The target was the tail fibers protein.

Target sequence: MSDVKTKKGTSIQNDGLFATKPIITLNLSSPTKEIRLLHVESQKYIRLIGTYTTDEIKIDMATGKITQNGRNILGDLDMVNSRYFELLPGKNTLQCDNATITTDFREVYL

Starting minibinder sequence: MERLPPFLSRELSERIVEYLGTLAEAYLEDPKFTEKQFRKAVRNFIKAKPELSKKQKKEVRREFRKEFRKLIREAKRRRRQ

This is the structural model for those sequences.
Amino acid sequence: MSDVKTKKGTSIQNDGLFATKPIITLNLSSPTKEIRLLHVESQKYIRLIGTYTTDEIKIDMATGKITQNGRNILGDLDMVNSRYFELLPGKNTLQCDNATITTDFREVYL
Amino acid sequence: MERLPPFLSRELSERIVEYLGTLAEAYLEDPKFTEKQFRKAVRNFIKAKPELSKKQKKEVRREFRKEFRKLIREAKRRRRQ
């Protein structure tokens, strides 16, 4: 049994019983050459190195796909230091400078 | 083989294989652009590990390419099912 949720912002409550792999959408507010999306509770982050303007970046934690305005940018990933992450049961805190964060995830119950 | 190449940790090698698998799926949809992404990924990996010798850098390039090609073949096989 599960529900699909969309949440904007940096504080994401997962009321399910299990960790879940979200899709995170970043909308950049100004140009940058580095994107760092941190999950505070696990200290895991996704780091992207490139040239970004006012772009939409989507990160699918389940498949590992990363897109910029719909186009694959997986080559931008710092695969040495990046870790895909899950939303843990309870409070999850996301940090990404220079972006608004929208999180789509499934809450899984018994 | 069990790792890619043997001087990389098992943990890192497993993450690389997962990463290359995701690239392999993208390759089936856009081969030319994904090839560009693969080359960028290898370049960035080598830059991130400056302690690698010249020989080790060659091995990274060769072994990542080999694994990427293997994963592309596996992805093609899955799509035929």
């Amino acid at each position: 049994m599960s529900d699909v949720k969309t949440k904007k912002g940096t504080s994401i409550q997962n009321d399910g019983l299990f960790a879940t792999k979200p899709i995170i959408t970043l909308n950049l507010s100004s140009p940058t050459k580095e994107i760092r999306l941190l999950h505070v509770e696990s200290q895991k982050y996704i780091r992207l190195i490139g040239t970004y303007t006012t772009d939409e970046i989507k990160i699918d934690m389940a498949t590992g796909k990363i897109t910029q305005n719909g186009r694959n940018i997986l080559g931008d990933l710092d695969m040495v230091n990046s870790r895909y992450f899950e939303l843990l049961p309870g409070k999850n805190t996301l940090q990404c400078d220079n972006a608004t964060i929208t999180t789509d995830f499934r809450e899984v119950y018994l | 083989m069990e790792r890619l190449p043997p001087f990389l940790s098992r943990e890192l090698s497993e993450r690389i294989v997962e990463y290359l698998g995701t690239l392999a799926e993208a390759y089936l949809e856009d081969p030319k652009f994904t090839e560009k992404q693969f080359r960028k990924a290898v370049r960035n990996f080598i830059k991130a590990k400056p302690e690698l010798s010249k020989k080790q850098k060659k091995e990274v390039r060769r072994e990542f390419r080999k694994e990427f090609r293997k994963l592309i073949r596996e992805a093609k096989r899955r799509r035929r099912q």

All structures and binding outcomes here were computed predictions; none was measured experimentally.

## Round 1: E11Q+T22I+A41N

The binder swaps E11Q+T22I+A41N were strongly disfavored by the calculation relative to the starting design. In helix 1, Q11 lost the salt bridge to target R83, and I22 gave up a hydrogen bond to the backbone of target T63 while lying against target G64, L74 and Y84. In helix 2, N41 gained hydrogen bonds to the target backbone at G75 and L77. The losses apparently outweighed the gains, although this round could not single out one swap.

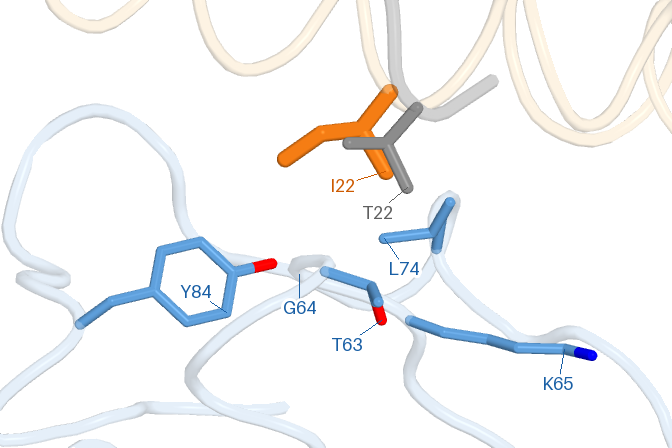
T22I near target T63, G64, L74 and Y84, with the old side chain gray, the new one orange and target residues blue. The close-ups each come from a single predicted structure, whose polar contacts are dashed; the text counts only contacts that most of the models share.

## Round 2: K40E

With K40E in binder helix 2, the modelled interaction got weaker. Lysine had formed a salt bridge with target D76. Glutamate still touched target G75 but placed a negative charge beside that aspartate, probably turning attraction into repulsion.

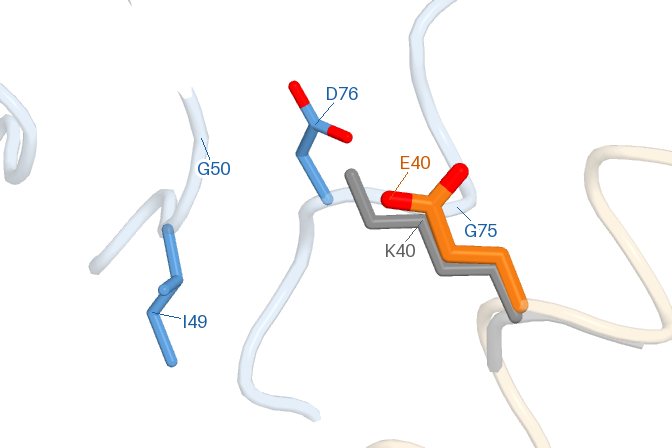
K40E beside target G75 and D76.

## Round 3: A26L

A26L in binder helix 1 was predicted to be tolerated, with no clear gain, so the starting design remained the current lead. Leucine rested against target N72, which alanine had only grazed. However, binder T22 lost its hydrogen bond to target T63 and binder D30 its salt bridge to target R71, which may have offset the added contact.

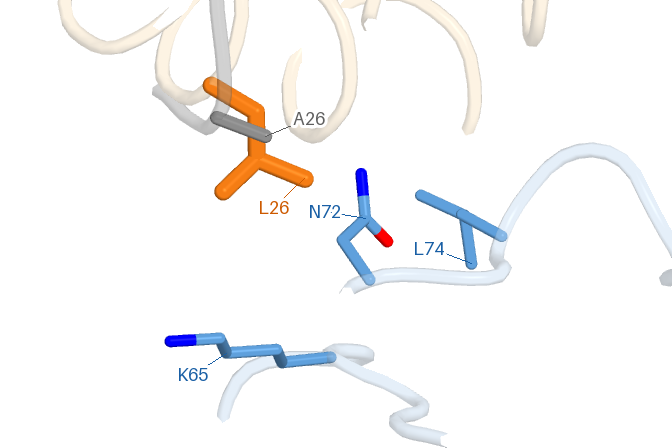
A26L with target K65, N72 and L74.

## Round 4: E11S+L12K+R15D

The predicted effect of E11S+L12K+R15D, all in binder helix 1, was strongly negative. Originally, E11 had paired with target R83, L12 had brushed target M79 and V80, and R15 had hydrogen-bonded to the backbone of target M79. The variant could not be placed reliably on the target, so its contacts were unknown and the individual swaps could not be judged.

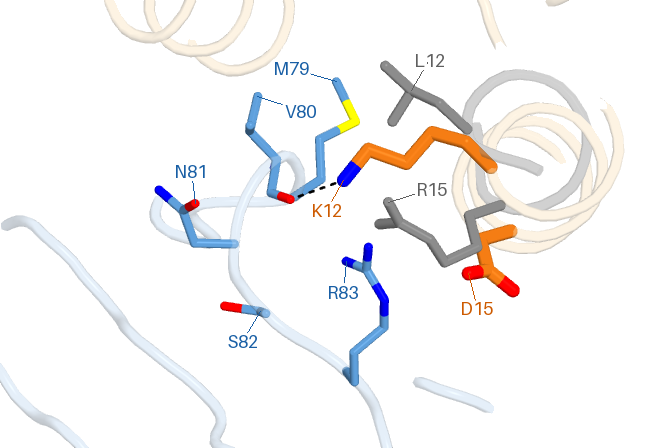
R15D and L12K near target M79, V80 and R83.

## Round 5: Q37N

Shortening a side chain in binder helix 2 with Q37N was expected to reduce affinity. Like glutamine, asparagine lay against target I73 and G75 and hydrogen-bonded to the G75 backbone, and it added bonds to the target backbone at N72 and L74. The contacts therefore did not explain the decline.

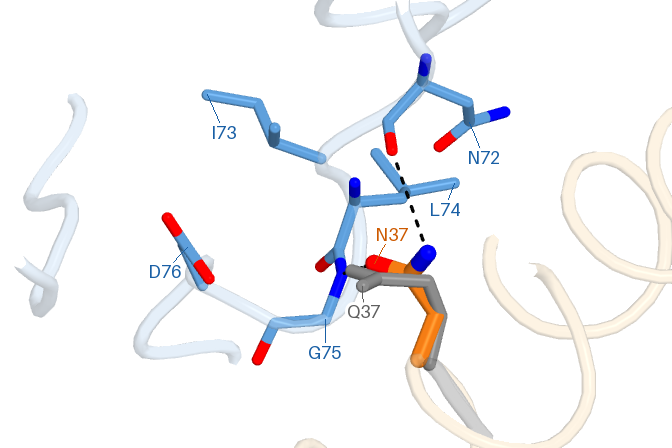
Q37N alongside target residues N72 to D76.

## Round 6: K40H

The binder swap K40H was disfavored by the calculation. Histidine preserved the contact with target G75 but no longer engaged target D76. Being shorter than lysine and mostly uncharged, the ring may have offered nothing in exchange for the lost interaction.

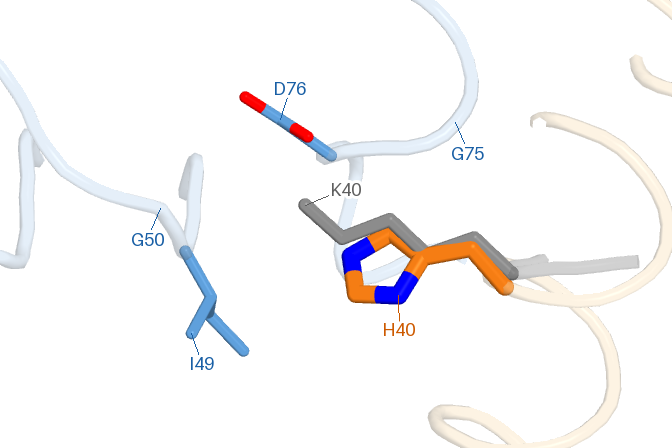
K40H near target G75 and D76.

## Round 7: E11Q

When E11Q was applied alone to the binder, the modelled interaction became much weaker. The salt bridge to target R83 disappeared, as did the hydrogen bond from binder R15 to the backbone of target M79. Glutamine closely matches glutamate in size, which pointed to the negative charge as the important feature. This swap alone could have accounted for the outcome of round 1.

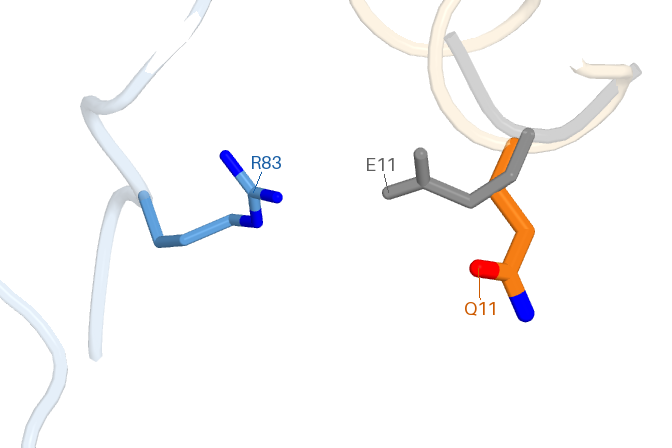
E11Q with target R83.

## Round 8: E11I

E11I, a hydrophobic replacement at the same binder position, was predicted to be highly damaging. Isoleucine could not pair with target R83 and found no other lasting contact. Its similar outcome to glutamine supported the inference that this site needed a negative charge.

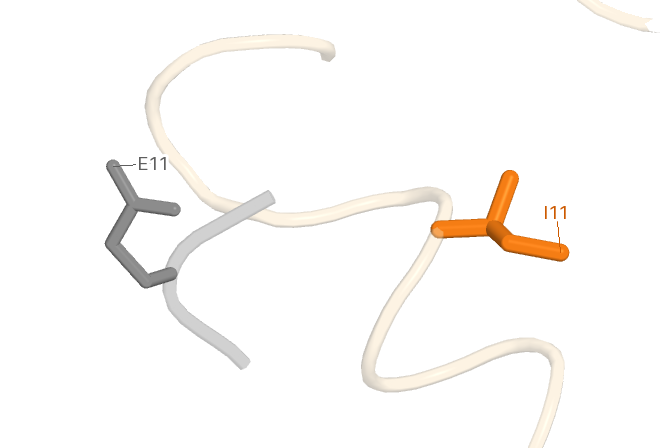
E11I, with the old binder overlaid on the new pose and no target residue near enough to draw.

## Round 9: A41F

A41F in binder helix 2 had a negative predicted effect. Alanine had made only glancing contact with target G75 and M79, whereas phenylalanine pressed against the methionine. Elsewhere, binder E11 lost its salt bridge to target R83 and binder Y19 its hydrogen bond to the backbone of target L74. The bulky ring may have shifted the binder enough to break both.

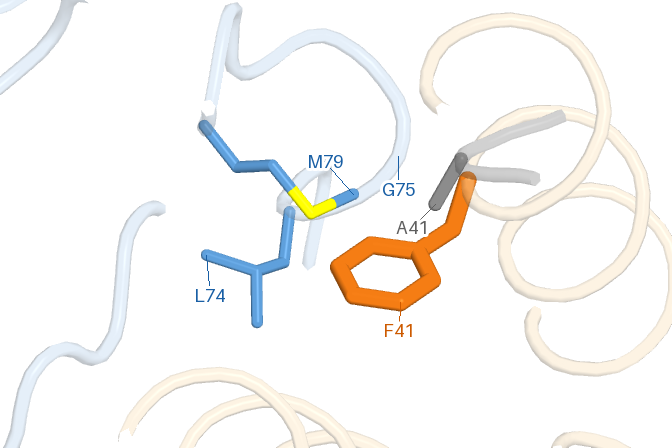
A41F among target L74, G75 and M79.

## Round 10: R15E

The charge reversal R15E in binder helix 1 was expected to reduce affinity sharply. Arginine had hydrogen-bonded to the backbone of target M79 and rested against target R83 despite their like charges. An acid might seem a better neighbor for that target arginine, but the variant had no dependable binding pose. Plausibly, the original side chain's reach and hydrogen bonding mattered more than the repulsion.

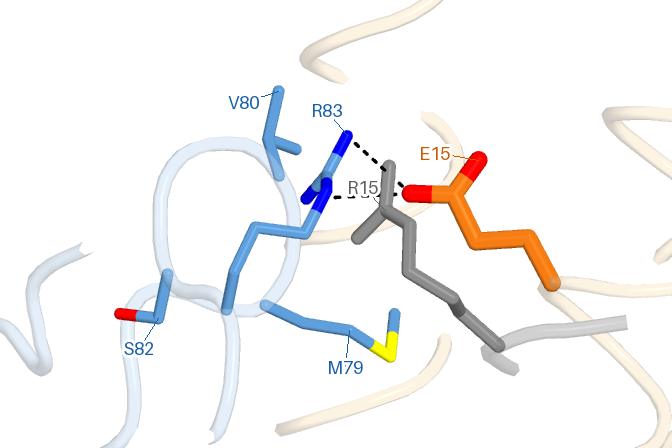
R15E near target M79, S82 and R83.

## Round 11: L23K

L23K in binder helix 1 was heavily disfavored by the calculation. Leucine had made a hydrophobic contact with target L74, and with lysine the binder's placement became uncertain. A likely reason was the cost of bringing a charged group against a nonpolar patch.

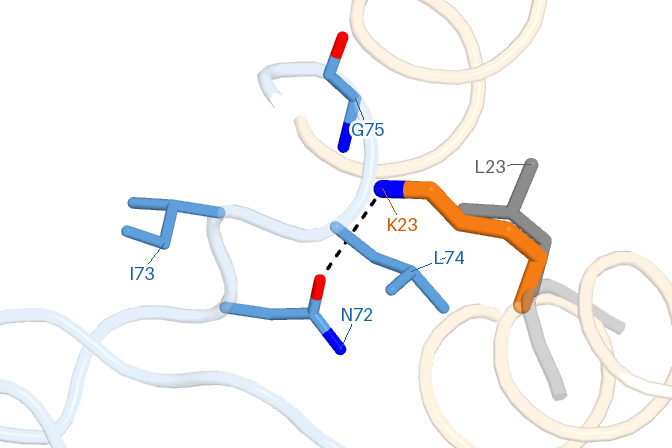
L23K beside target I73, L74 and G75.

## Round 12: K40F

Introducing an aromatic ring into the binder with K40F made the modelled interaction far weaker. Phenylalanine retained contact with target G75 but lost the interaction with target D76. A rigid ring may have fitted poorly here, though the contacts did not show why it fared worse than histidine.

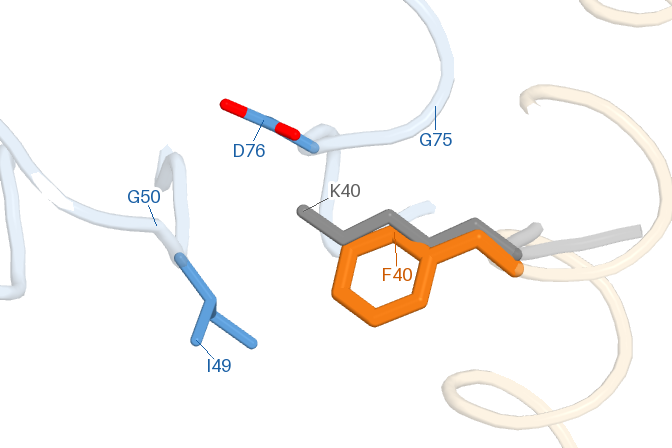
K40F with target G75 and D76.

## Round 13: L12Y

For L12Y in binder helix 1, the predicted effect was large and negative. Tyrosine settled against target V80, where leucine had only skimmed target M79 and V80, but binder E11 lost its salt bridge to target R83. As in round 9, a larger side chain seemed to gain local contact at the expense of a more valuable charge pair.

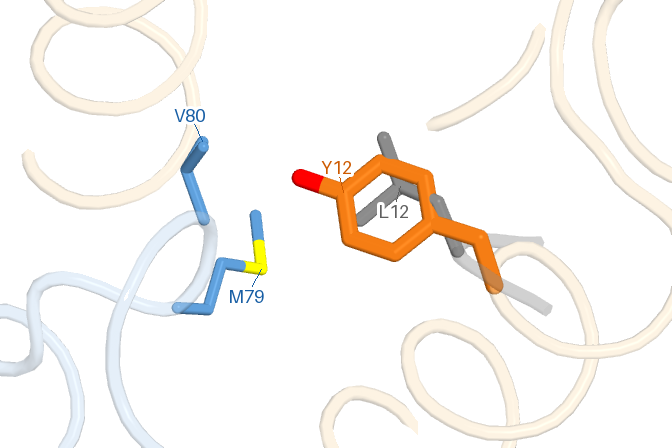
L12Y next to target M79 and V80.

## Round 14: A48L

A48L in binder helix 2 was expected to enhance affinity, and this variant replaced the starting design as the current lead. Alanine had reached only target V80, while leucine also reached target I49 and D78, probably covering available surface more fully. Binder Q37 gained a hydrogen bond to the backbone of target L74. The salt bridge from binder D30 to target R71 was lost, suggesting that it was dispensable.

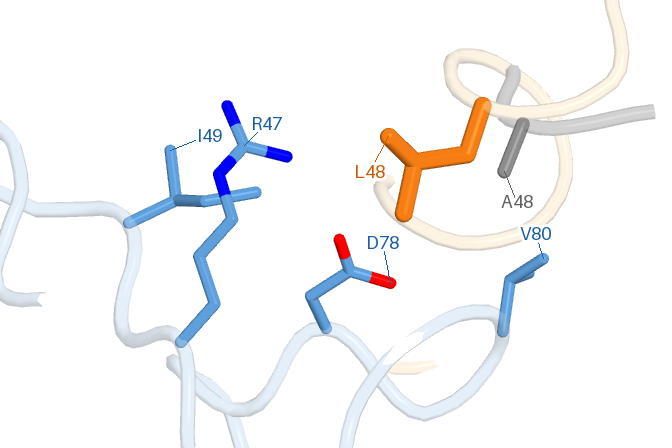
A48L with target I49, D78 and V80.

## Round 15: Y19T

Y19T in binder helix 1 was predicted to be advantageous and joined A48L in the current lead. Tyrosine had contacted target L74, L77 and M79 and hydrogen-bonded to the L74 backbone, whereas threonine kept only the methionine contact. Those losses did not explain the gain. New contacts from binder T22 to target K65 and from binder K49 to target V80 hinted that the smaller residue let the binder settle differently.

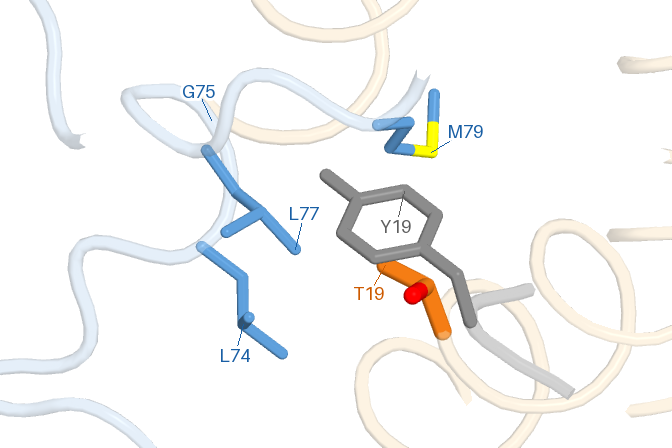
Y19T near target L74, L77 and M79.

## Round 16: K40L

The binder swap K40L left the modelled interaction essentially unchanged and was not carried forward. Leucine stayed against target G75 without the salt bridge to target D76. That bridge thus appeared unnecessary in the current lead. The earlier declines at this position may have reflected the acidic or ring-shaped replacements themselves, or the different background in which they were made.

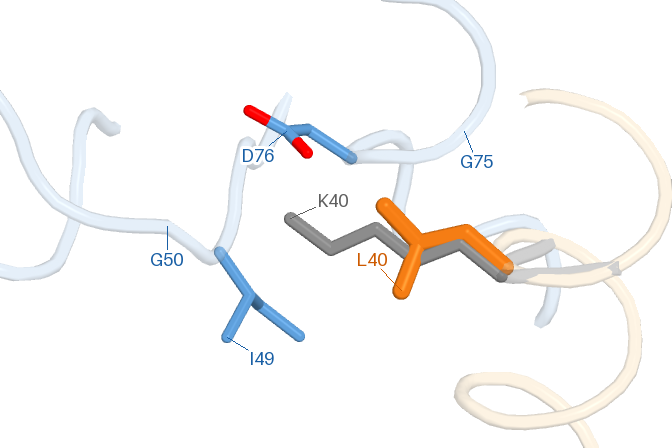
K40L next to target G75 and D76.

## Round 17: P5L+F33H+A41G

The binder combination P5L+F33H+A41G was favored by the calculation, and all three swaps entered the current lead. In helix 2, H33 preserved phenylalanine's contact with target R71 and added hydrogen bonds to that residue and to the backbone of target N72. Binder loop position 5 had no stable target contact before or after, and binder G41, like alanine, only grazed target G75 and M79. The polar ring offered the most visible explanation, but no swap was tested alone.

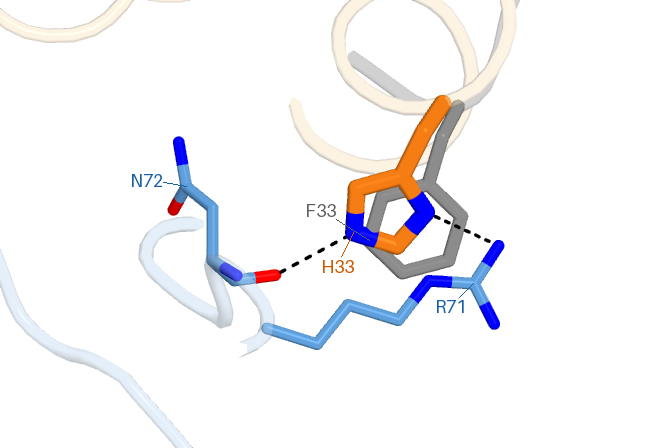
F33H beside target R71 and N72.

## Round 18: Q37K

Q37K in binder helix 2 was predicted to be damaging relative to the current lead. Lysine formed a salt bridge with target D76 but gave up glutamine's hydrogen bonds to the target backbone at L74 and G75. Binder E11 also lost its pairing with target R83, and binder R15 its bonds to the target backbone at M79 and S82. The new charge pair apparently did not compensate.

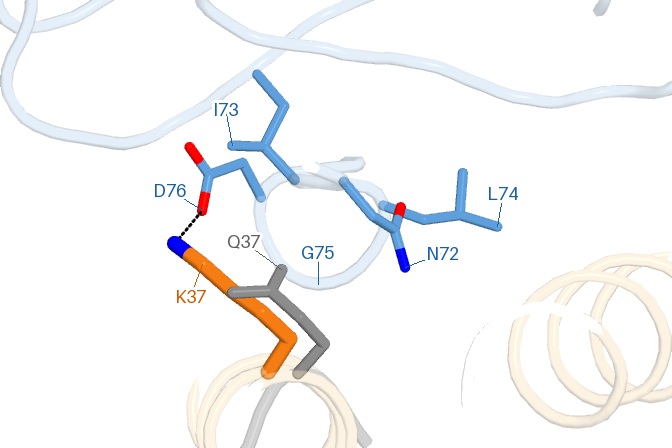
Q37K alongside target residues N72 to D76.

## Round 19: L12D+R15K+G41R

With L12D+R15K+G41R in the binder, the modelled interaction got weaker, and the current lead was retained. D12 made no lasting contact, and K15 stayed against target R83 but lacked arginine's hydrogen bonds to the target backbone at M79 and S82. R41 gained a hydrogen bond to the backbone of target L74 and lay against target L77 and M79, while binder T19 lost contact with target M79 and binder L48 with target I49. Lost bonds or crowding could have been responsible, but the swaps were not separated.

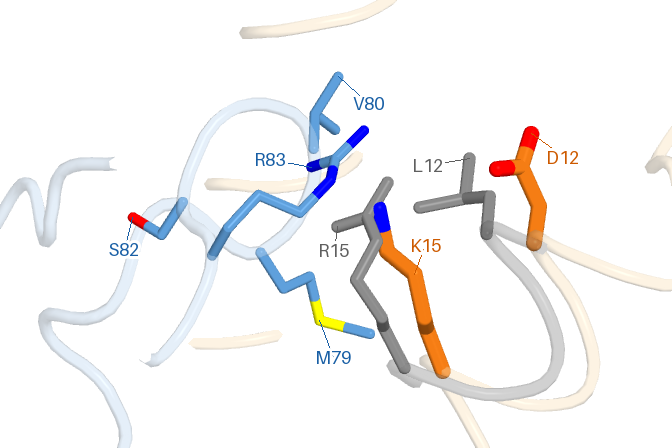
R15K and L12D near target M79, V80, S82 and R83.

## Overall design and target preferences

The best design carried P5L+Y19T+F33H+A41G+A48L and was strongly favored over the starting design by the calculation.

Final sequence: MERLLPFLSRELSERIVETLGTLAEAYLEDPKHTEKQFRKGVRNFIKLKPELSKKQKKEVRREFRKEFRKLIREAKRRRRQ

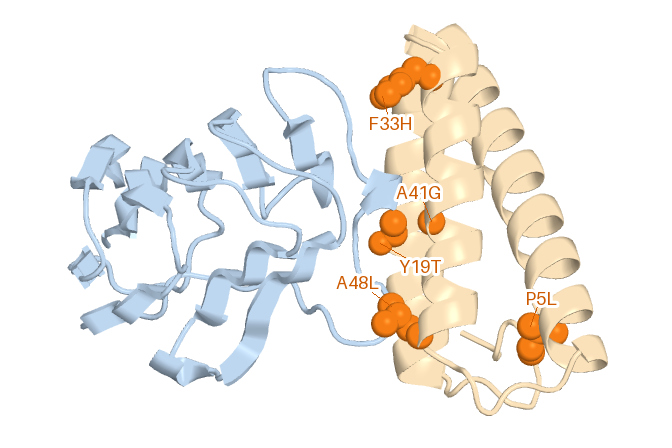
The whole final complex, with the target pale blue, the binder pale orange and side chains that differ from the start as orange spheres.

The predictions favored a binder whose first two helices engaged the target stretch from R71 to R83. On binder helix 1, the clearest preferences were an acid at position 11 to pair with target R83, arginine at 15 to bond with the target backbone, and a hydrophobic leucine at 23 against target L74. Threonine was preferred to the larger tyrosine at 19.

On binder helix 2, the predictions favored glutamine at 37 along the target backbone and leucine at 48 across target I49, D78 and V80. Histidine at 33 and glycine at 41 were favored only as part of a combination with P5L. Position 40 accepted lysine or, in the later background, leucine.

The calculation argued against removing the charge at binder position 11, reversing it at 15, placing lysine at 23, using asparagine or lysine at 37, and putting an acid or a ring at 40. Aromatic bulk at 12 or 41 was also disfavored. Added contacts were no guarantee of higher predicted affinity, and every variant that lost the salt bridge between binder E11 and target R83 was disfavored.